The target is effector-associated constant component EACC1 from an unclassified Streptomyces.

Target sequence (possibly a single domain): MSELTIRFDGDDQEVAAHVKSLVGYLKDTEKLARAKIEAVKKPTKPGQMGGLEDFLRMFAEDPRVFIAALGMVGGWMNWLTPRRAPENFTVSVTCPNGAVISGTVRSAADASRLQEQLRRDCLPCEGAG

Starting minibinder sequence: SEEKEFLRDFLEDLERFYRKLVKDYKPDESDLKNLSNAIVFSFGFFLGFLGKANSEIRKIFEDFAKELSKVTSVDEAFKAYQKAINDILKA

In silico complex, binder last:
Amino acid sequence: MSELTIRFDGDDQEVAAHVKSLVGYLKDTEKLARAKIEAVKKPTKPGQMGGLEDFLRMFAEDPRVFIAALGMVGGWMNWLTPRRAPENFTVSVTCPNGAVISGTVRSAADASRLQEQLRRDCLPCEGAG
Amino acid sequence: SEEKEFLRDFLEDLERFYRKLVKDYKPDESDLKNLSNAIVFSFGFFLGFLGKANSEIRKIFEDFAKELSKVTSVDEAFKAYQKAINDILKA
């Protein structure tokens, strides 16, 4: 079983909202993936009731699940970028092989560029038939 | 086949994902182009990784993308999506 994490850069409240929302959408569709998808929260200070969502992580045995999830994430961010385009909306993916791929998602072109880099460097596939 | 079943399962999950987005965000006519672009992107990204398309599947995707560029409602977009899934499963 391998692990992939996705982080967003930005204001803590905005990041938490994105992570929480995206985990919700991905968990609703995870029936095919058989993946475990989690929101990981920031550490809390003494006396705090709970932390803000910091990043999401996935565990899967089949790497095709990561590809499908990244396609959904890319589409979701492509959808949001024209509507909510924060100045420094950057996403970072920590790959199962340890590589870290990051980029902006301010436009459909930015999202496409990030996904192509992920395809090439993060989850390299042999040609499928 | 096992590859087609796997492909169908992922494409149905992708449709479910977008239907929930639409339900929650309720896109209007000005949002429709962005929604259609996002769907086409996810669909094409998925096909490119999971099933190296033969010429028939590639044609189905190209027709789907073209149809989505012309839709005037969310319902039309999902009808085109369902047609594309069905066409791929027959190919």
């Amino acid at each position: 079983m391998s692990e992939l994490t996705i982080r967003f850069d930005g204001d803590d409240q905005e990041v938490a909202a994105h992570v929480k929302s995206l985990v919700g959408y991905l968990k609703d569709t995870e029936k095919l993936a058989r993946a475990k998808i989690e929101a990981v929260k920031k550490p809390t200070k003494p006396g705090q009731m709970g932390g803000l969502e910091d990043f999401l992580r996935m565990f899967a045995e089949d790497p095709r699940v990561f590809i499908a999830a990244l396609g959904m994430v890319g589409g979701w961010m492509n959808w949001l970028t024209p509507r909510r385009a924060p100045e420094n909306f950057t996403v970072s993916v920590t790959c199962p092989n340890g590589a870290v791929i990051s980029g902006t998602v301010r436009s459909a072109a930015d999202a496409s560029r990030l996904q192509e880099q992920l395809r090439r460097d993060c989850l390299p596939c042999e040609g499928a038939g | 086949s096992e590859e087609k079943e796997f492909l169908r399962d992922f494409l149905e999950d992708l449709e479910r994902f977008y239907r929930k987005l639409v339900k929650d965000y309720k896109p209007d006519e000005s949002d429709l182009k962005n929604l259609s672009n996002a769907i086409v992107f996810s669909f094409g990204f998925f096909l490119g990784f999971l099933g190296k398309a033969n010429s028939e599947i590639r044609k189905i995707f190209e027709d789907f993308a073209k149809e989505l560029s012309k839709v005037t409602s969310v319902d039309e977009a999902f009808k085109a999506y369902q047609k594309a899934i069905n066409d791929i499963l027959k190919a």

All structures and changes in binding described here are computed by a model, not measured.

## Design 1: L21I

Binder L21, in helix 1, rests against target Y25 and W76. With the edit L21I, predicted affinity is higher, and this design becomes the current lead. Isoleucine keeps both contacts and adds target W79, while binder F45 and F49 gain target A111 and Q115, respectively. The side chain remains hydrophobic but branches closer to the backbone, a shape that may fit these aromatic rings better.

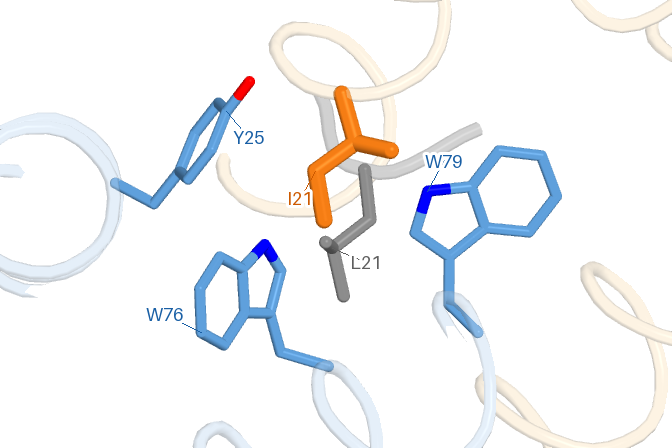
L21I is shown with target Y25, W76 and W79, with the old side chain gray, the new one orange and target residues blue. Here and below, any dashes link polar atoms that lie close in one sampled model; the description keeps to bonds found in a majority of the models.

## Design 2: I21G, N34S, L50V, G51A

Binder I21 touches target Y25, W76 and W79, and binder N34, in helix 2, also meets W79. Binder L50 and G51 have no steady partner. The edited design is far less likely to bind, by the model, and cannot be placed reliably on the target. Glycine at position 21 removes a hydrophobic side chain and may loosen the helix, but its effect is not isolated.

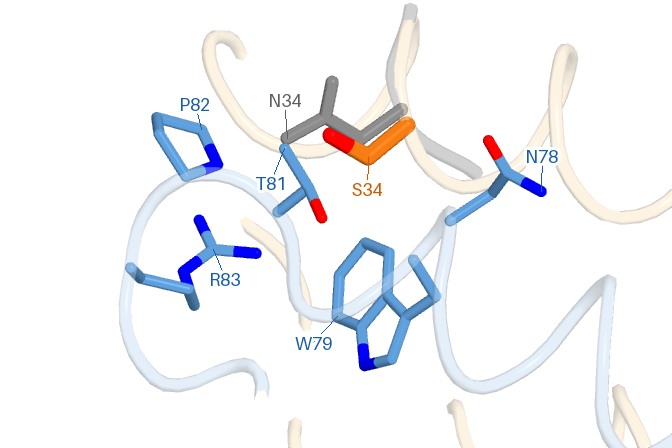
N34S is laid onto the earlier design's pose, near target N78, W79, P82 and R83.

## Design 3: R16Y, P27K, D31F, F41M

Binder R16 lies against target D28, close to the like-charged K31. Binder P27 and D31 touch target W79, with D31 also forming a salt bridge to target R83, and binder F41 meets target G74 and S107. Predicted affinity falls far below that of the current lead.

Y16 now touches target D28 and T29, and M41 spreads across target G74, N78, A111, S112 and Q115. In the loop, K27 has no steady contact. F31 keeps target W79 but cannot pair with R83, which pairs with binder D28 instead. Disturbance around target W79 and R83 may outweigh the added contacts.

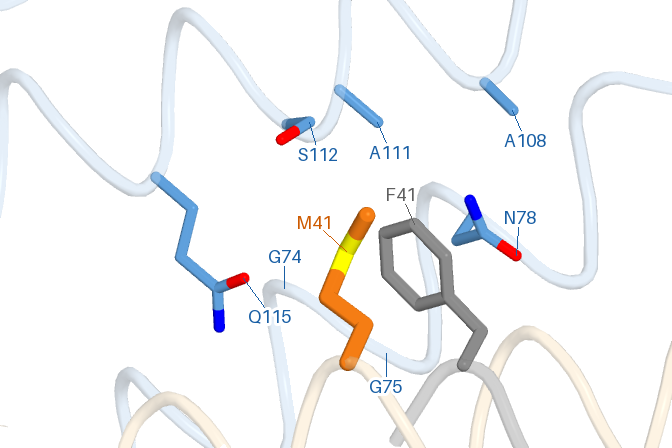
F41M is shown with target G74, N78, A111, S112 and Q115.

## Design 4: I21E, F41W, F49L, G51Y

Binder I21 sits among the target's aromatic rings, F41 meets target G74 and S107, and G51 makes no steady contact. Binder F49 touches target I67, Q115, R119 and L123. The model makes this variant much less likely to bind and finds no dependable arrangement for the pair. A charge at the hydrophobic position 21 is a plausible cause, although the other edits may contribute.

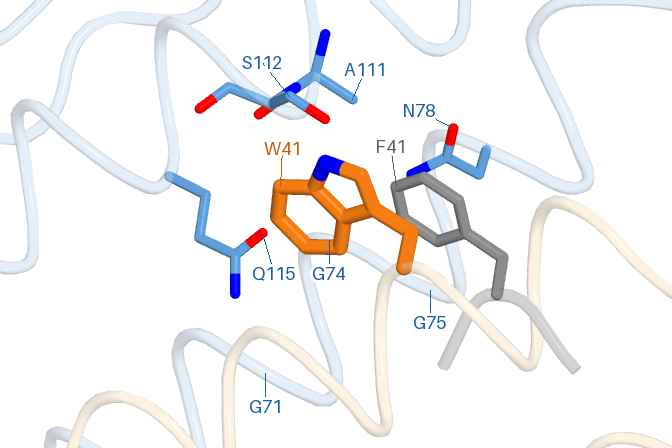
F41W appears among target G71, G74, N78, S112 and Q115.

## Design 5: D13H, K20M, N34Q

Binder D13, K20 and N34 touch target T29, Y25 and W79, respectively. Replacing them lowers predicted affinity sharply and leaves the binder's position unresolved. Two charges disappear from helix 1, near the target's charged stretch from D28 to K31, but the earlier contacts do not clearly explain so large a loss.

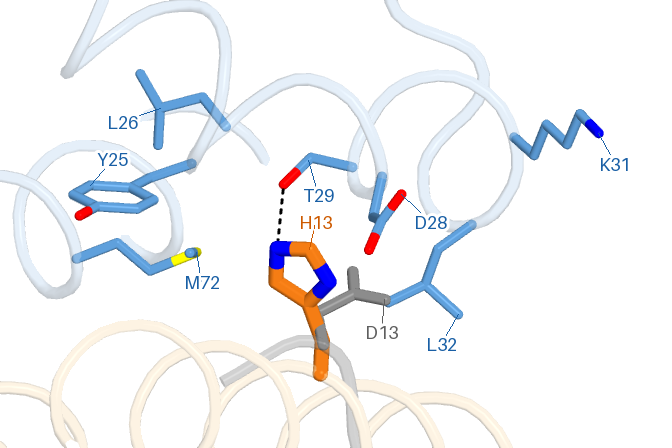
D13H is shown beside target D28, T29, K31 and L32.

## Design 6: K20W, Y25I, F41M, F49Y

Binder K20 touches target Y25, while the binder's own Y25 lies against target W79 and L80. In helix 2, F41 meets target G74 and S107, and F49 meets target I67, Q115, R119 and L123. Predicted affinity is much lower after these edits.

The binder shifts: W20 touches target S21, L22 and Y25, and I25 reaches target H18, W79 and R83. M41 only grazes the target, and Y49 retains target I67 and R119. Binder I21 loses its contact with target Y25, and binder D24 its hydrogen bond to it, suggesting that the new side chains displace helix 1 from a better seat.

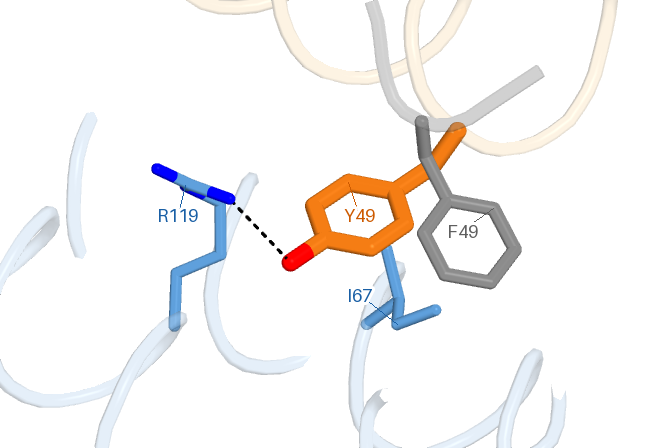
F49Y is shown with target I67 and R119, with the old binder laid onto the new pose.

## Design 7: D24N, Y25F, N34R, F45M

Binder D24 hydrogen-bonds to target Y25, and binder Y25 and N34 both touch target W79. Binder F45 covers target I67, L70, G71, V105, A111 and Q115. By the model, this design is less likely to bind than the current lead.

N24 keeps the hydrogen bond, F25 adds target W76, and R34 bonds to the backbone of target W79. However, M45 gives up target I67 and V105 while gaining L114, and binder D31 loses its salt bridge to target R83. Losing the ring at position 45 or placing a positive charge near R83 could be responsible.

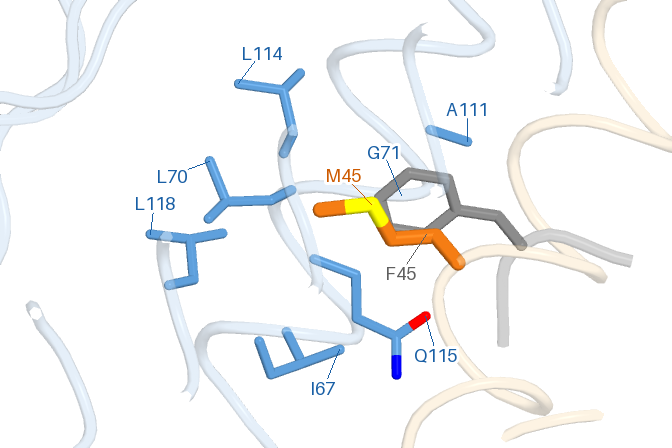
F45M is shown among target I67, L70, G71, A111, L114 and Q115.

## Design 8: L14W, F17L, K20Q, F49Y

Along helix 1, binder L14 touches target M72, F17 spans target Y25, M72 and W76, and K20 meets target Y25. Binder F49 occupies the patch around target I67 and R119. Together the edits bring a large drop in predicted affinity, with no trustworthy model of the complex. Enlarging position 14 while shrinking 17 may spoil the fit around target M72, though no edit can be singled out.

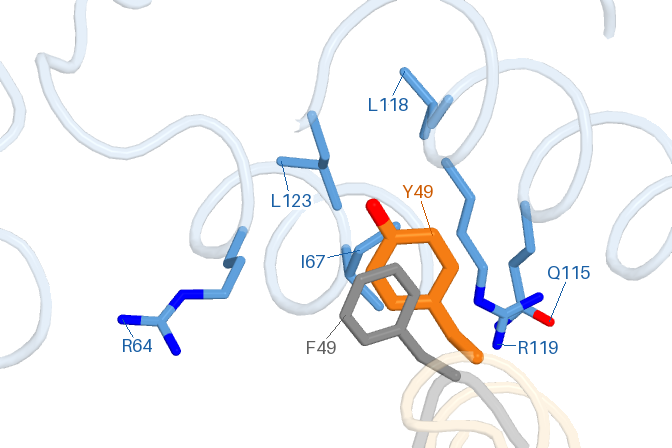
F49Y is laid onto the earlier design's pose, beside target I67, Q115, R119 and L123.

## Design 9: F10D, Y18F, Y25E, N34Y

Binder F10 lies against target L32, A68 and M72, and binder Y18 brushes target G75 and W76. Binder Y25 touches target W79 and L80, and binder N34 also meets W79. Predicted affinity rises, and all four edits join L21I in the current lead.

D10 forms a salt bridge with target K31, and F18 settles against target G75. E25 hydrogen-bonds to target Y25 and W79 and pairs with R83, while Y34 covers target W79, P82 and R83. Binder S42 gains a hydrogen bond to the backbone of target G75, although binder I21 loses target W76 and binder D24 its bond to target Y25. Complementary charges and broader aromatic contact probably outweigh these losses, but the credit belongs to the set.

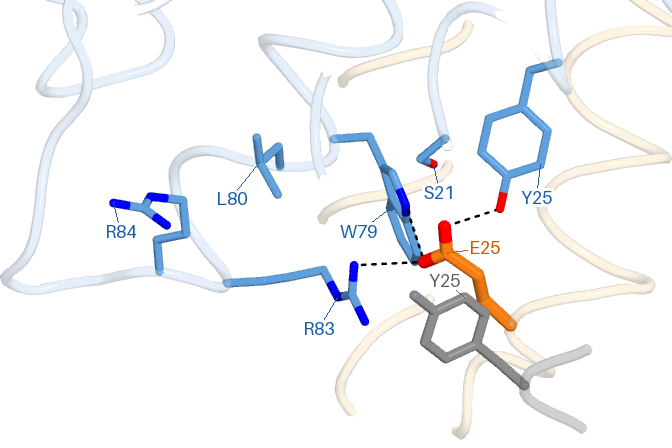
Binder edit Y25E is shown with target Y25, W79, L80 and R83.

## Design 10: D13T, F17I, D24F, Y34T

Binder D13 touches target T29 and K31, and D24 touches target Y25. The ring of binder F17 meets target Y25, M72 and W76, and that of Y34 meets target W79, P82 and R83. Binding becomes far less likely, by the model, and no reliable placement emerges. Exchanging both rings for smaller, branched side chains may remove too much contact surface.

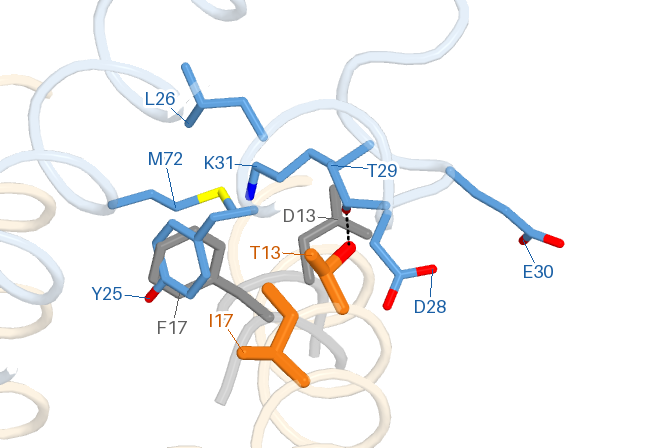
F17I and D13T are shown with target Y25, T29, K31 and M72.

## Design 11: S42A

Binder S42, in helix 2, hydrogen-bonds to the target backbone at G71 and G75. Predicted affinity is essentially unchanged with alanine, and the current lead keeps serine. A42 makes only light contact with target G71, G75 and Q115. The hydroxyl therefore seems to add little net benefit, and small size may matter more against this glycine-rich helix face.

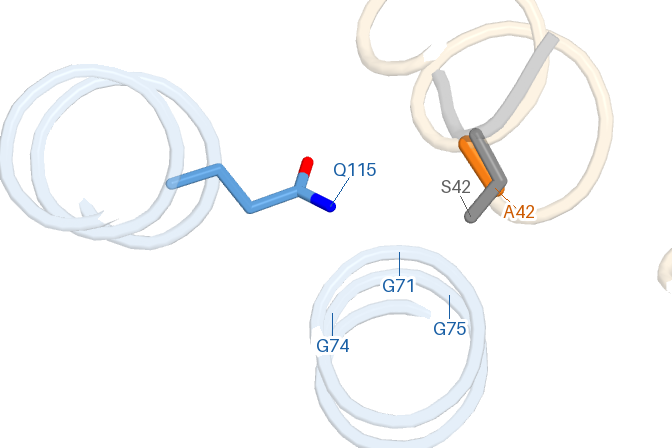
S42A faces target G71, G74, G75 and Q115.

## Design 12: F6E, F41A, F49N

Binder F6 touches target R64, F41 touches target N78 and S112, and F49 touches target I67, R119 and L123. With all three rings replaced, the design is about as likely to bind, by the model, and is not carried forward. E6 forms salt bridges with target K31 and R64, while A41 and N49 only skim the surface. Either these rings contribute little, or the new charge pairs offset their loss.

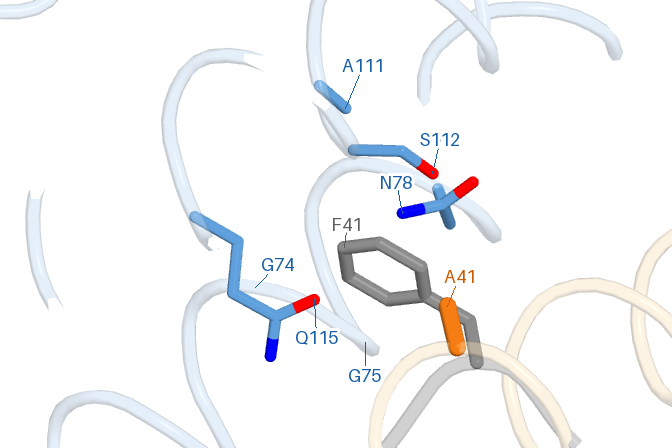
F41A is shown near target N78, S112 and Q115.

## Design 13: F6Y, E25D, D31E, Y34V

Binder F6 rests on target R64. Binder E25, D31 and Y34 all gather around target W79 and R83, with both acids forming salt bridges to the arginine. Predicted affinity is far lower for this variant, whose docking remains uncertain. The acid swaps preserve charge but alter reach, so this network may depend on exact geometry; losing the ring at position 34 could equally be the cause.

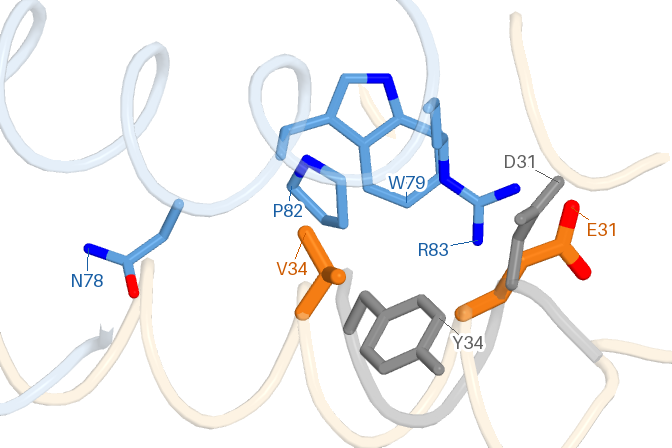
Y34V and D31E are shown with target N78, W79, P82 and R83.

## Design 14: F46E

Binder F46, in helix 2, lies over target I67, A68 and G71. Glutamate here lowers predicted affinity. E46 makes only glancing contact with the same residues, and new contacts from helix 1 to target E30 and K31 do not make up the difference. This nonpolar patch offers a carboxylate no partner, which probably explains the preference for phenylalanine.

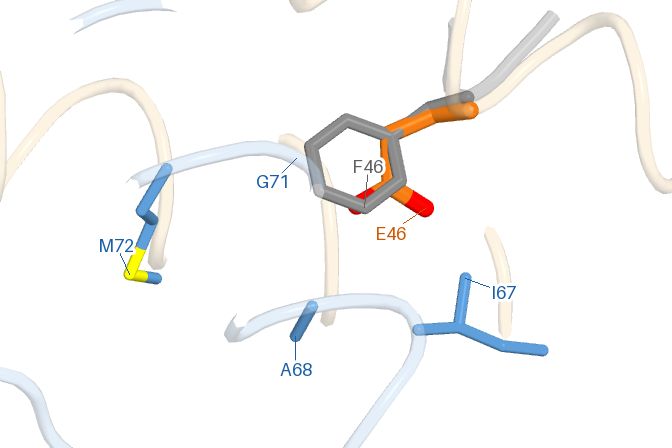
F46E is shown against target I67, A68, G71 and M72.

## Design 15: F6D, D24M, D31Q, G48Y

Binder F6 and D24 touch target R64 and Y25, respectively. Binder D31 meets target W79 and pairs with R83, and binder G48 just reaches target R119. The model rates the edited design less likely to bind.

D6 scarcely contacts target R64, M24 keeps target Y25, and Q31 keeps target W79 without the salt bridge. Y48 lies against target R119, while binder F45 loses target L70 and R119 and binder F46 loses target I67. The missing charge pair and looser helix 2 packing are both plausible causes.

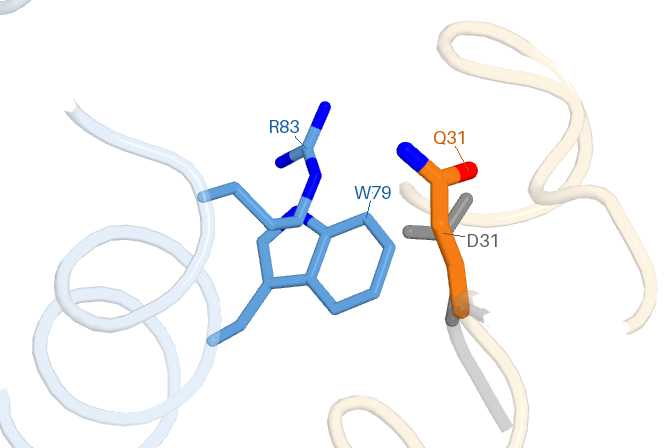
D31Q is shown with target W79 and R83.

## Design 16: F17L

Binder F17 bridges target Y25, M72 and W76. With leucine as the only edit, predicted affinity is lower. L17 retains target Y25 and M72 but no longer reaches W76, and binder D24 loses contact with target Y25. Hydrophobicity alone thus seems insufficient, and the site probably favors the reach and flat face of a ring. This agrees with designs 8 and 10, which also remove it.

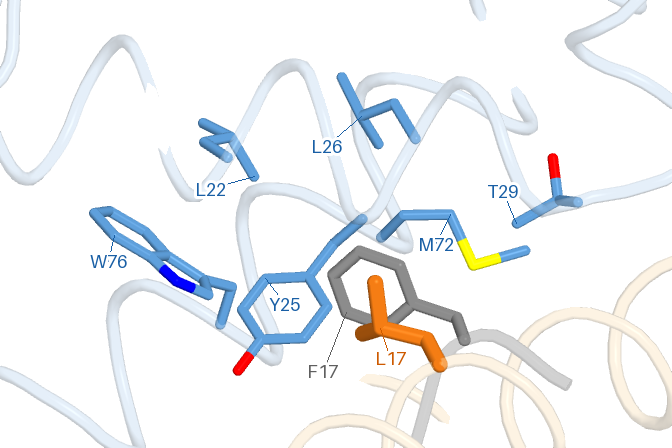
F17L sits among target Y25, L26, M72 and W76.

## Design 17: F6A, S42E, F46W, F49Y

Binder F6 touches target R64, and S42 bonds to the backbone of target G71 and G75. Binder F46 covers target I67, A68 and G71, and F49 meets target I67, R119 and L123. Predicted affinity drops steeply, and the model settles on no convincing complex. Larger side chains at 42 and 46, one of them charged, may keep helix 2 from approaching the target closely.

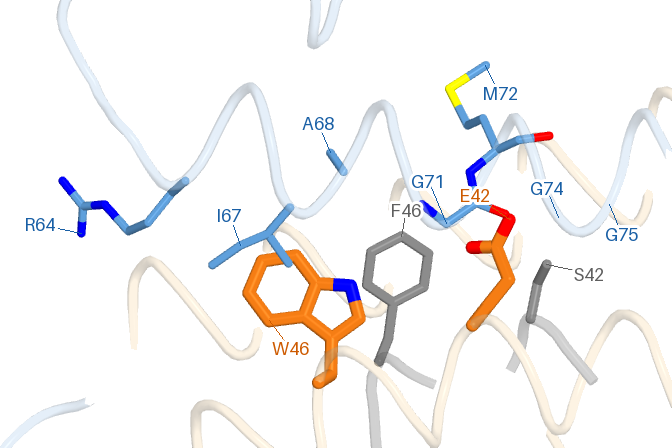
S42E and F46W are shown with target I67, A68, G71, M72 and G75.

## Design 18: D10I, D13S, A38P, F49D

Binder D10 pairs with target K31, and D13 touches target T29 and K31. In helix 2, A38 meets target N78 and W79, and F49 meets target I67, R119 and L123. This combination is far less likely to bind, by the model, and its contacts cannot be assigned with confidence. Proline may distort helix 2, and removing both acids near target K31 may add to the cost.

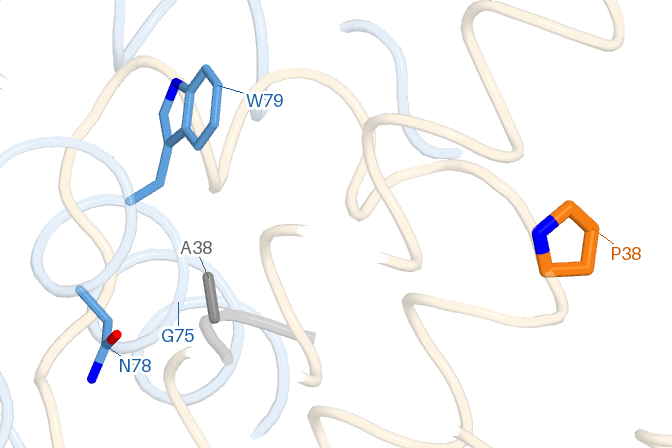
A38P is laid onto the earlier design's pose, next to target G75, N78 and W79.

## Design 19: R16K, F41A, E56K

Binder R16 grazes target E30, F41 touches target N78 and S112, and E56, in binder helix 3, has no steady target contact. Predicted affinity is higher, and all three edits enter the current lead.

K16 forms a salt bridge with target E30, A41 lightly contacts target N78, S112 and Q115, and K56 still has no steady partner. Binder A38 also regains contact with target G75. The new charge pair is a plausible source of the gain, though reduced bulk at 41 or an indirect effect of K56 cannot be excluded.

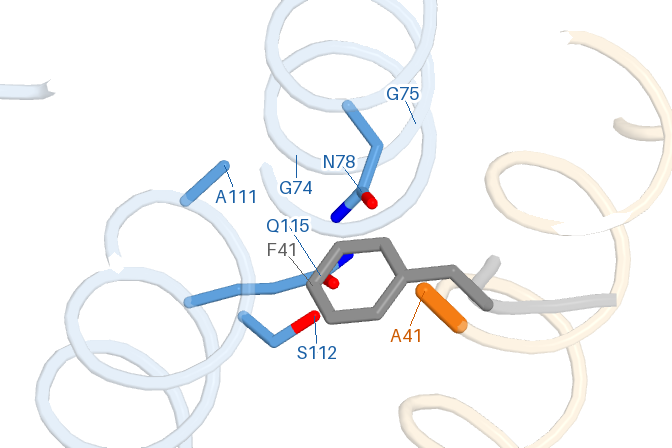
F41A is shown with target G75, N78, S112 and Q115.

## The final design and what the target favors

Design 19 is the best overall, carrying F10D, R16K, Y18F, L21I, Y25E, N34Y, F41A and E56K. Its predicted affinity is far higher than that of the starting design, and its interface is modelled with confidence.

Final sequence: SEEKEFLRDDLEDLEKFFRKIVKDEKPDESDLKYLSNAIVASFGFFLGFLGKANSKIRKIFEDFAKELSKVTSVDEAFKAYQKAINDILKA

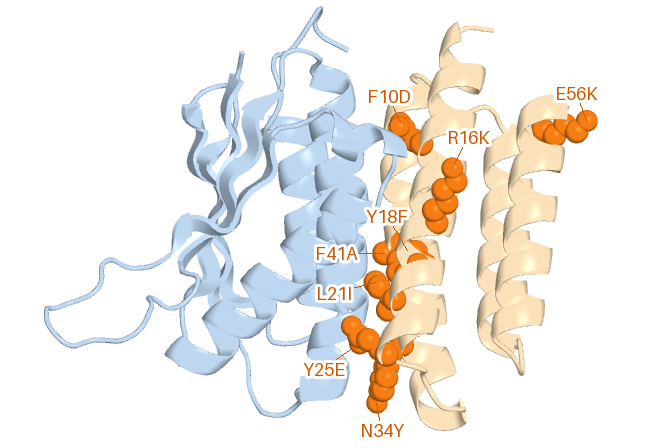
The whole final complex shows the target in pale blue and the binder in pale orange, with side chains that differ from the start as orange spheres.

The predictions favor a hydrophobic core built from binder helices 1 and 2. Single edits support an aromatic ring at 17 against target Y25, M72 and W76, isoleucine at 21 against target Y25 and W79, and a nonpolar side chain at 46 over target I67, A68 and G71. Either serine or alanine suits position 42, opposite the target's glycines. Binder F45 and the small A38 also appear useful, on the evidence of combined edits, while position 41 needs no ring.

Around this core, the predictions favor matched charges: acids at 10 and 13 for target K31, lysines at 16 and 20 for target E30 and D28, and binder E25 and D31 for target R83, with binder Y34 covering target W79 and P82. These preferences rest on groups of edits and are individually less certain. By the model, it is best to avoid charges in the hydrophobic core, smaller side chains at 17, bulk at 42, glycine or proline substitutions within the contact helices, and disruption of the network around target W79 and R83.